Nanobody recognition of a bacterial SnoaL-like domain-containing protein

An aspartate on a strand of this bacterial SnoaL-like domain-containing protein places a negative charge among aromatic side chains. The rest of the site addressed by the nanobody includes nonpolar helix surfaces and proline-bearing loops.

Target: MTPTAIALSLHRALEAGRSGDELRRYFAPDAVTVEHPNLVRPTGGRLALAEMLAASVAGAGLLAGQKYDVHAAVEAGATAILRLTWTGVIARDTGPYRAGDELVAHIAQFVETADGLITSIETFDCYEPMPSS

Starting nanobody: ELQLVESGGGLVQAGGSLTVSCAASGRTDSIDYMAWSRQAPGKERELVAGISRLGFTRYADTVKGRFTISRDNAKNTLYLQMNSLKPEDTAMYYCAASESFSRMFFFIVTYWGQGTQVTVSG

The aspartate is target D125, and its aromatic neighbours are Y68, W86 and Y127. Numbering runs sequentially along each chain and follows no antibody scheme. All structures and changes in binding described here are predictions, not measurements. Each candidate makes one substitution in the reference, the best design so far, which is initially the starting nanobody.

Candidate 1. F105L, in CDR3, is predicted to impair binding. The phenylalanine lies against target helix residues L14, L23, M52, A55 and S56. Leucine is also nonpolar but may fill this pocket less completely; the candidate has no reliable pose in which to check.

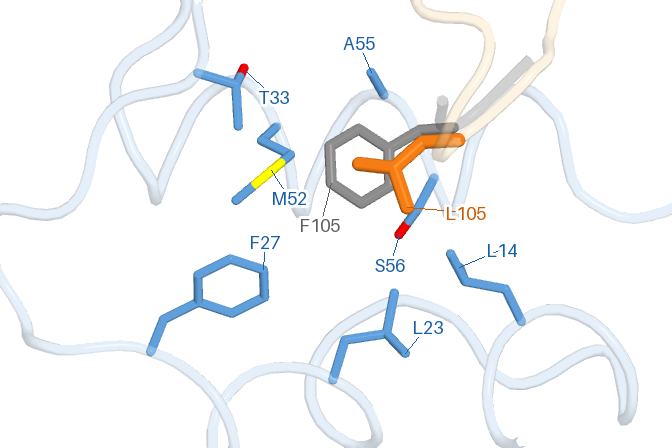
F105L is shown with the old side chain in gray, the new one in orange and target residues, including L14, L23 and M52, in blue. Only one of the repeated predictions is pictured each time, with dashes for its possible hydrogen bonds; the text follows the consensus of the predictions, so the two can differ.

Candidate 2. With Y33I in CDR1, predicted affinity falls sharply. The tyrosine rests on target G95 and P96. The candidate cannot be placed with confidence, but a flat ring plausibly suits this glycine-proline surface better than a branched chain does.

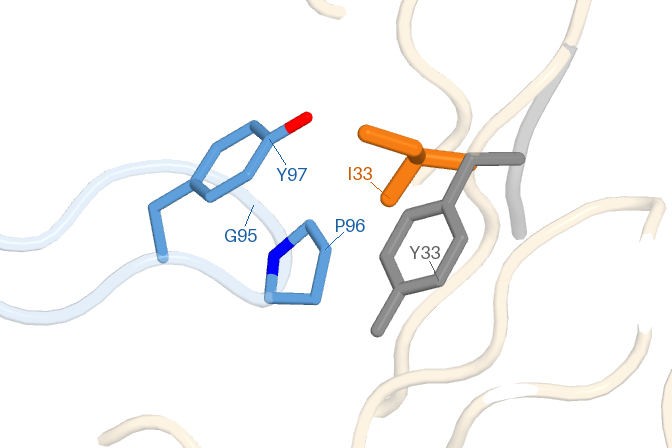
Y33I is shown beside target G95, P96 and Y97.

Candidate 3. S102M, in CDR3, gives a poorer predicted binder. The serine only grazes target E35, R41 and L47. Light contact need not mean spare room, and methionine may be too large here, although its placement is uncertain.

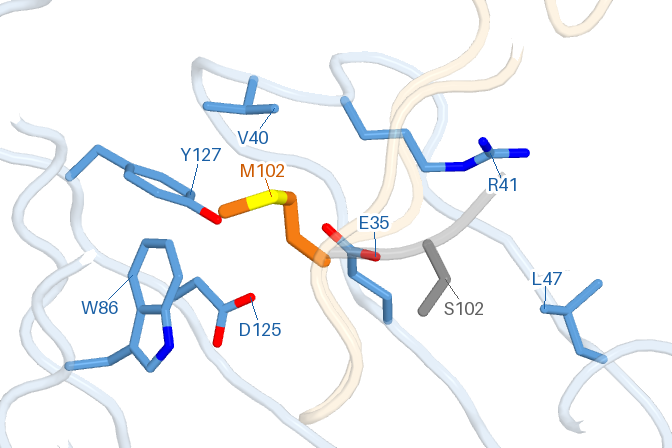
S102M is shown with target E35, R41 and L47.

Candidate 4. Computed binding goes down with the framework substitution R58M. Although close to the like charge of target R98, the arginine forms a salt bridge with target D101 and hydrogen bonds to the backbone of P96 and P131. No dependable pose emerges for methionine, but its inability to replace these polar links probably outweighs any relief from repulsion.

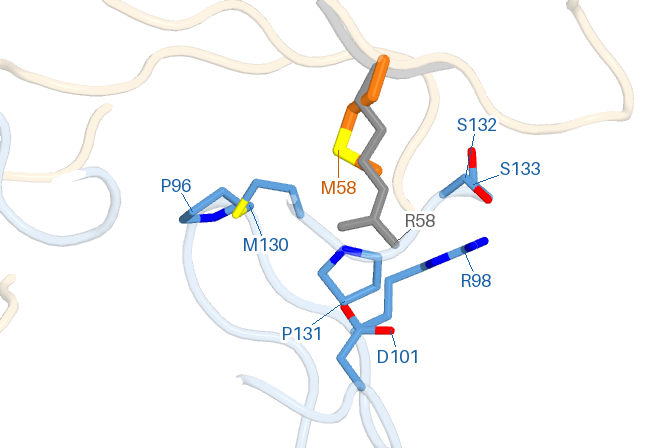
R58M is laid onto the reference pose, near target P96, R98, D101 and P131.

Candidate 5. With F56W in CDR2, predicted affinity rises sharply. The phenylalanine touches target M130; tryptophan keeps that contact and reaches P96, while binder R58 gains contact with target P131. The larger ring appears to bridge two target loops. This candidate becomes the reference.

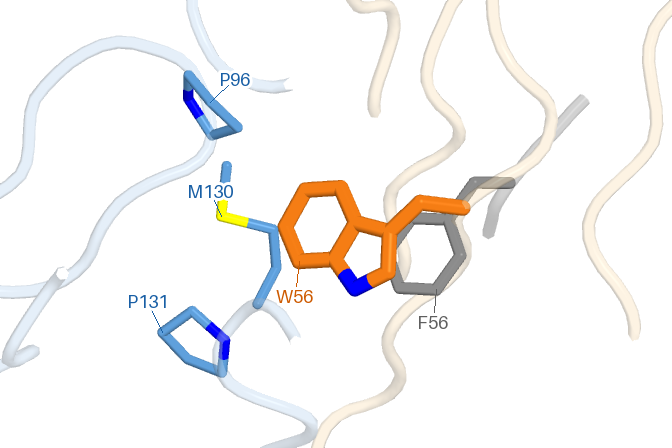
F56W is shown with target P96, M130 and P131.

Candidate 6. S100M, in CDR3, is predicted to improve binding. Methionine trades serine's hydrogen bond to the backbone of target V40 for packing against that residue, and keeps both the contact and the backbone hydrogen bond with R41. Among other shifts, binder W56 gains a hydrogen bond to the target backbone at P131, and binder T110 loses one at G95. Added nonpolar contact may account for the net benefit. The reference now carries F56W and S100M.

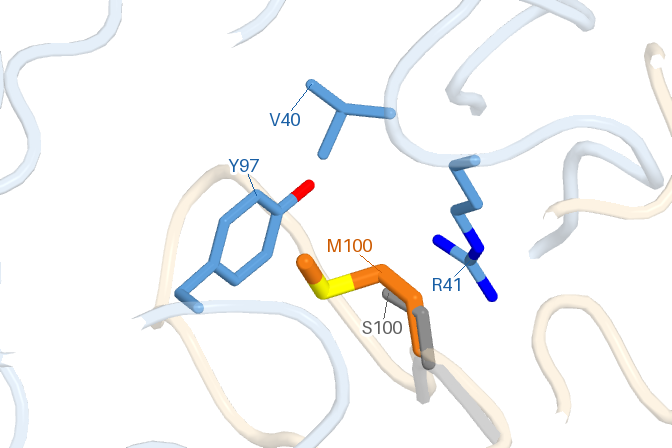
S100M is shown beside target V40, R41 and Y97.

Candidate 7. F107T, in CDR3, leaves computed binding about the same. Both side chains meet target A55, A58 and G59, and threonine adds a hydrogen bond to the A55 backbone. This patch of small helix residues does not seem to require a ring. The substitution is not carried forward.

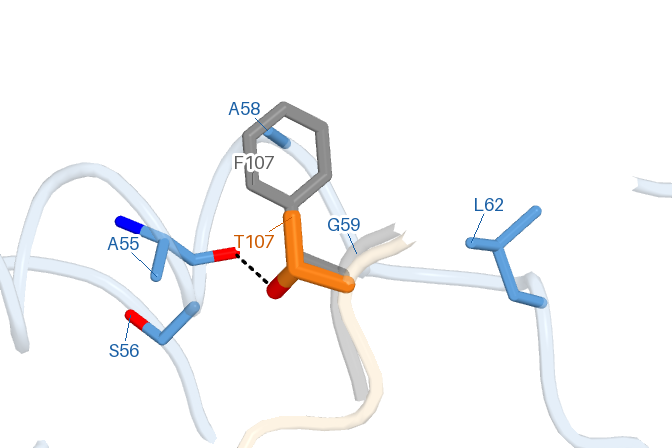
F107T is shown with target A55, A58 and G59.

Candidate 8. S98M, in CDR3, is expected to reduce affinity greatly. Serine scarcely reaches target G95, whereas methionine packs against Y97. However, binder W56 loses its hold on target P96 and P131 and picks up L39. The extra bulk may disturb the interface at a cost that the new contacts do not repay.

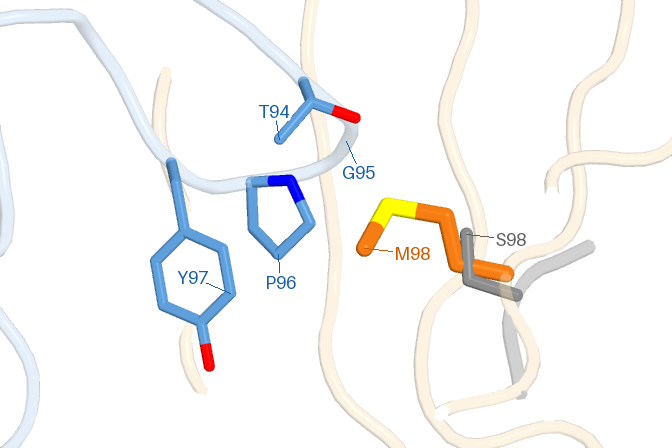
S98M is shown along the target loop from T94 to Y97.

Candidate 9. R103L, in CDR3, makes a far poorer predicted binder. The arginine forms a salt bridge with target D125, hydrogen bonds to Y68, lies against W86 and bonds through its backbone to E35. Leucine instead merely touches target T33, E35 and T123. Such packing apparently cannot replace a charged hydrogen-bond donor beside the aspartate.

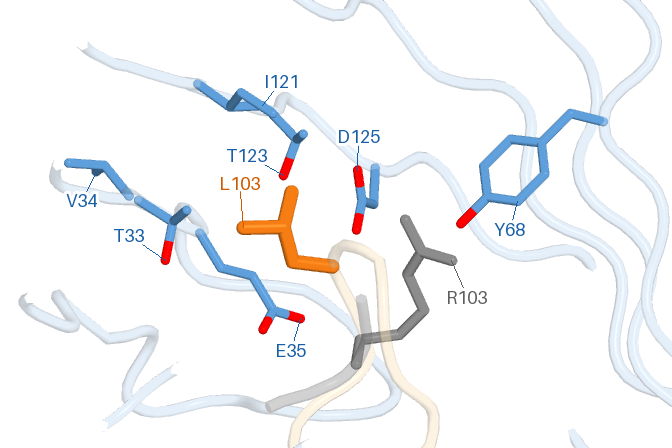
R103L is shown with target T33, E35, Y68, T123 and D125.

Candidate 10. Computed binding goes down with M100F in CDR3. Phenylalanine retains methionine's interactions with target V40 and R41 and adds Y97, but binder W56 loses packing with target P131, as does binder M104 with target T33. Since methionine is favored over both serine and phenylalanine, the position may want nonpolar reach combined with flexibility.

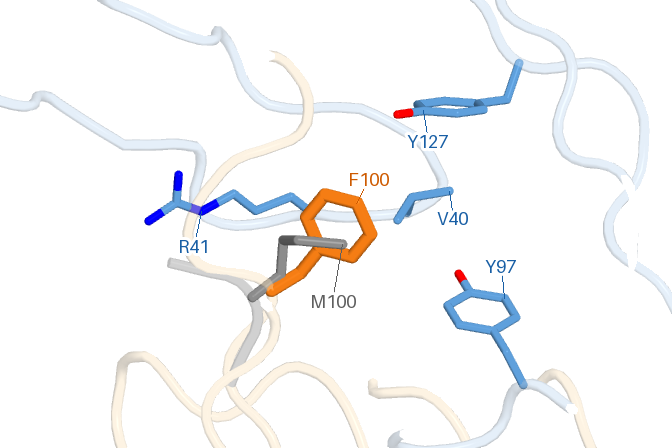
M100F is shown among target V40, R41, Y97 and Y127.

Candidate 11. I108P, in CDR3, is predicted to impair binding severely. The isoleucine leans on target Y97, and the proline candidate has no trustworthy pose. Proline restricts the backbone and removes its amide hydrogen, so the loop's shape may suffer along with the local contact.

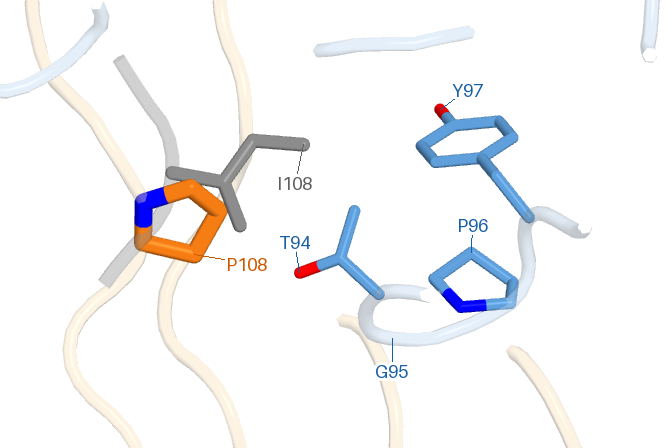
I108P is shown near target G95, P96 and Y97.

Candidate 12. Predicted affinity falls steeply with F105Y in CDR3. Tyrosine touches the same target helix residues as phenylalanine, so the local contacts do not explain the result. Its hydroxyl may be costly to bury in a largely nonpolar pocket. Elsewhere, binder W56 and R58 lose hydrogen bonds to the target backbone at P131 and S133, respectively.

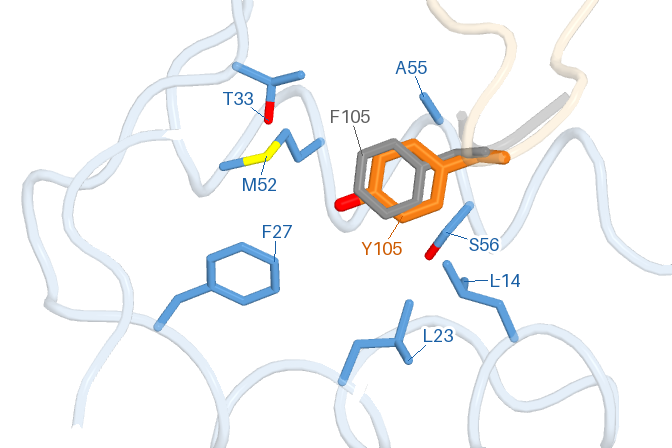
F105Y is shown with target L14, L23, M52, A55 and S56.

Candidate 13. R103D, in CDR3, is expected to reduce affinity greatly. The new aspartate touches target E35 and hydrogen bonds to T123, but lacks arginine's links to Y68 and W86. It also sets a negative charge near target D125, presumably turning attraction into repulsion.

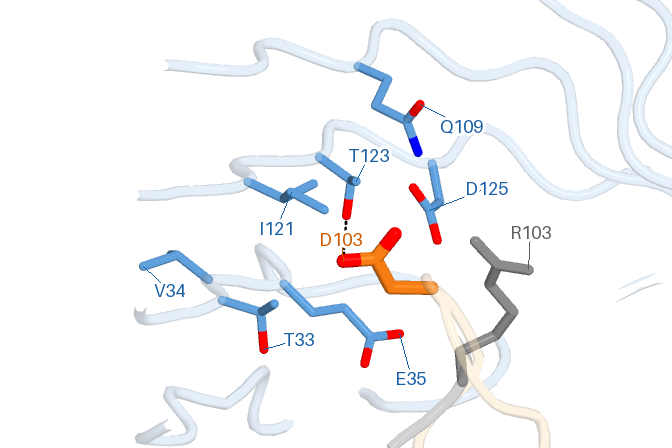
R103D is shown beside target E35, T123 and D125.

Candidate 14. F105G, in CDR3, yields a much poorer predicted binder. Glycine offers nothing in place of the ring that meets the target helices, and it may also loosen the loop, though the pose is uncertain. Taken with leucine and tyrosine, it suggests a pocket selective for both shape and nonpolar character.

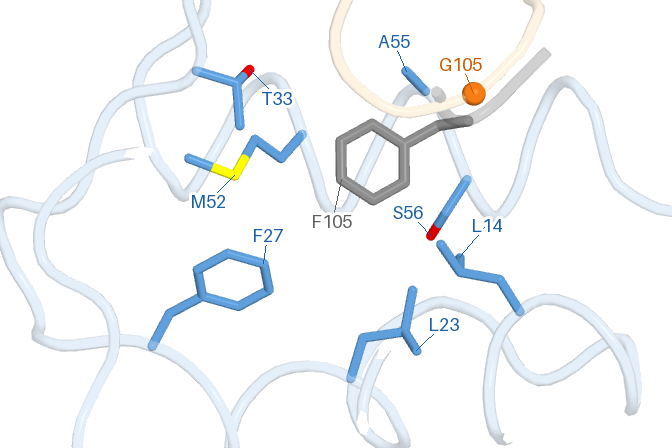
F105G is laid onto the reference pose, among target L14, L23, M52 and A55.

Candidate 15. With R103I in CDR3, computed binding goes down sharply. Isoleucine preserves the backbone hydrogen bond to target E35 and the contact with W86, and adds Y127, but loses the bonds to D125 and Y68. All three replacements for arginine share that loss, which points to these polar interactions as its main contribution.

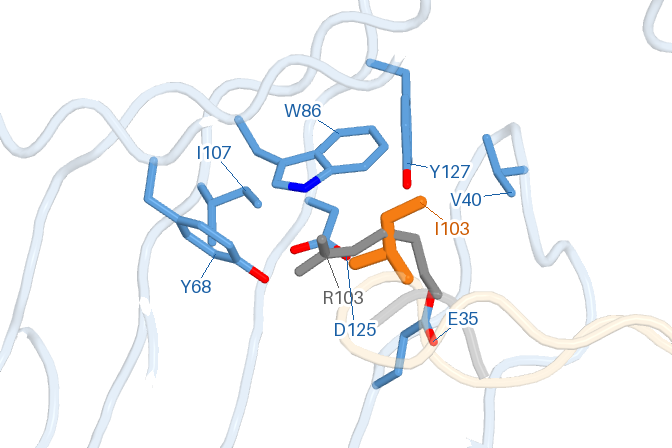
R103I is shown with target E35, Y68, W86, D125 and Y127.

Candidate 16. S102P, in CDR3, is predicted to impair binding severely. In the current reference, serine hydrogen bonds to target E35, which proline only touches. Its binder neighbours lose hydrogen bonds too, F101 to target R41 and R103 to target Y68, and a new salt bridge between binder D32 and target R41 does not make up the difference. Together with S102M, this suggests a need for a small polar residue that leaves the backbone unstrained.

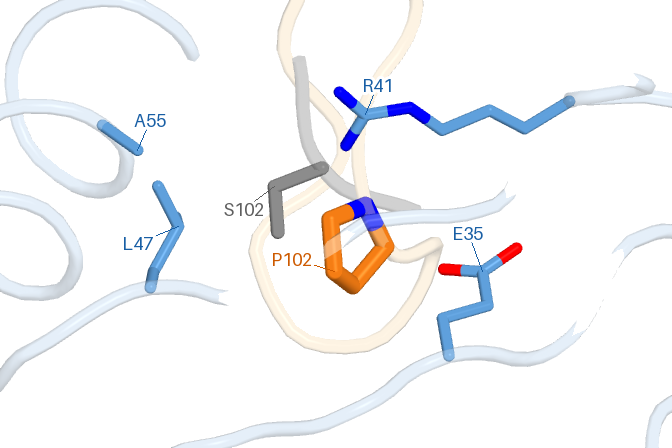
S102P is shown near target E35, R41 and L47.

The best design is candidate 6, which carries F56W and S100M. It is a far better predicted binder than the starting nanobody, and its interface is modelled with confidence.

Final nanobody: ELQLVESGGGLVQAGGSLTVSCAASGRTDSIDYMAWSRQAPGKERELVAGISRLGWTRYADTVKGRFTISRDNAKNTLYLQMNSLKPEDTAMYYCAASEMFSRMFFFIVTYWGQGTQVTVSG

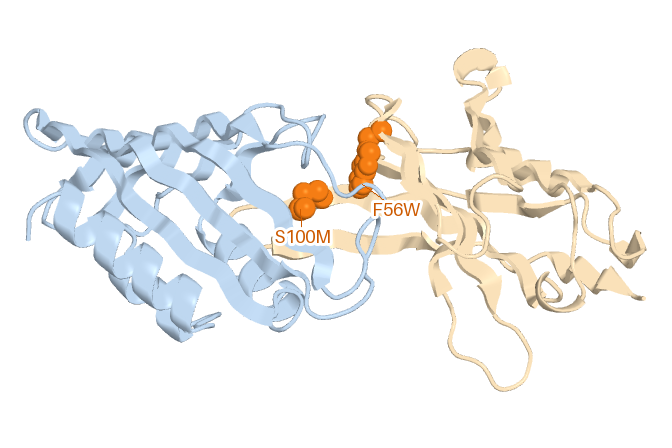
The whole final complex is shown with the target in pale blue, the binder in pale orange and the substituted side chains, W56 and M100, as orange spheres.

The predictions favor a binder whose CDR3 supplies two different anchors: arginine at 103 for target D125 and Y68, and phenylalanine at 105 for the nonpolar pocket at the helices. Along the target's loops, they favor binder tryptophan at 56 spanning P96 and M130, flexible methionine at 100 against V40 and R41, and framework arginine at 58 paired with D101. Binder Y33 and I108 appear worth keeping against the target stretch from G95 to Y97, whereas position 107 accepts threonine about as well as phenylalanine.

The predictions disfavor replacing the small serines with methionine at binder 98 or 102, and likewise proline at 102 or 108, a phenyl ring at 100, an aliphatic or acidic residue at 103, and a smaller or hydroxyl-bearing side chain at 105. A side chain that gains a contact can still lower predicted affinity, so it is best judged together with what the rest of the interface loses.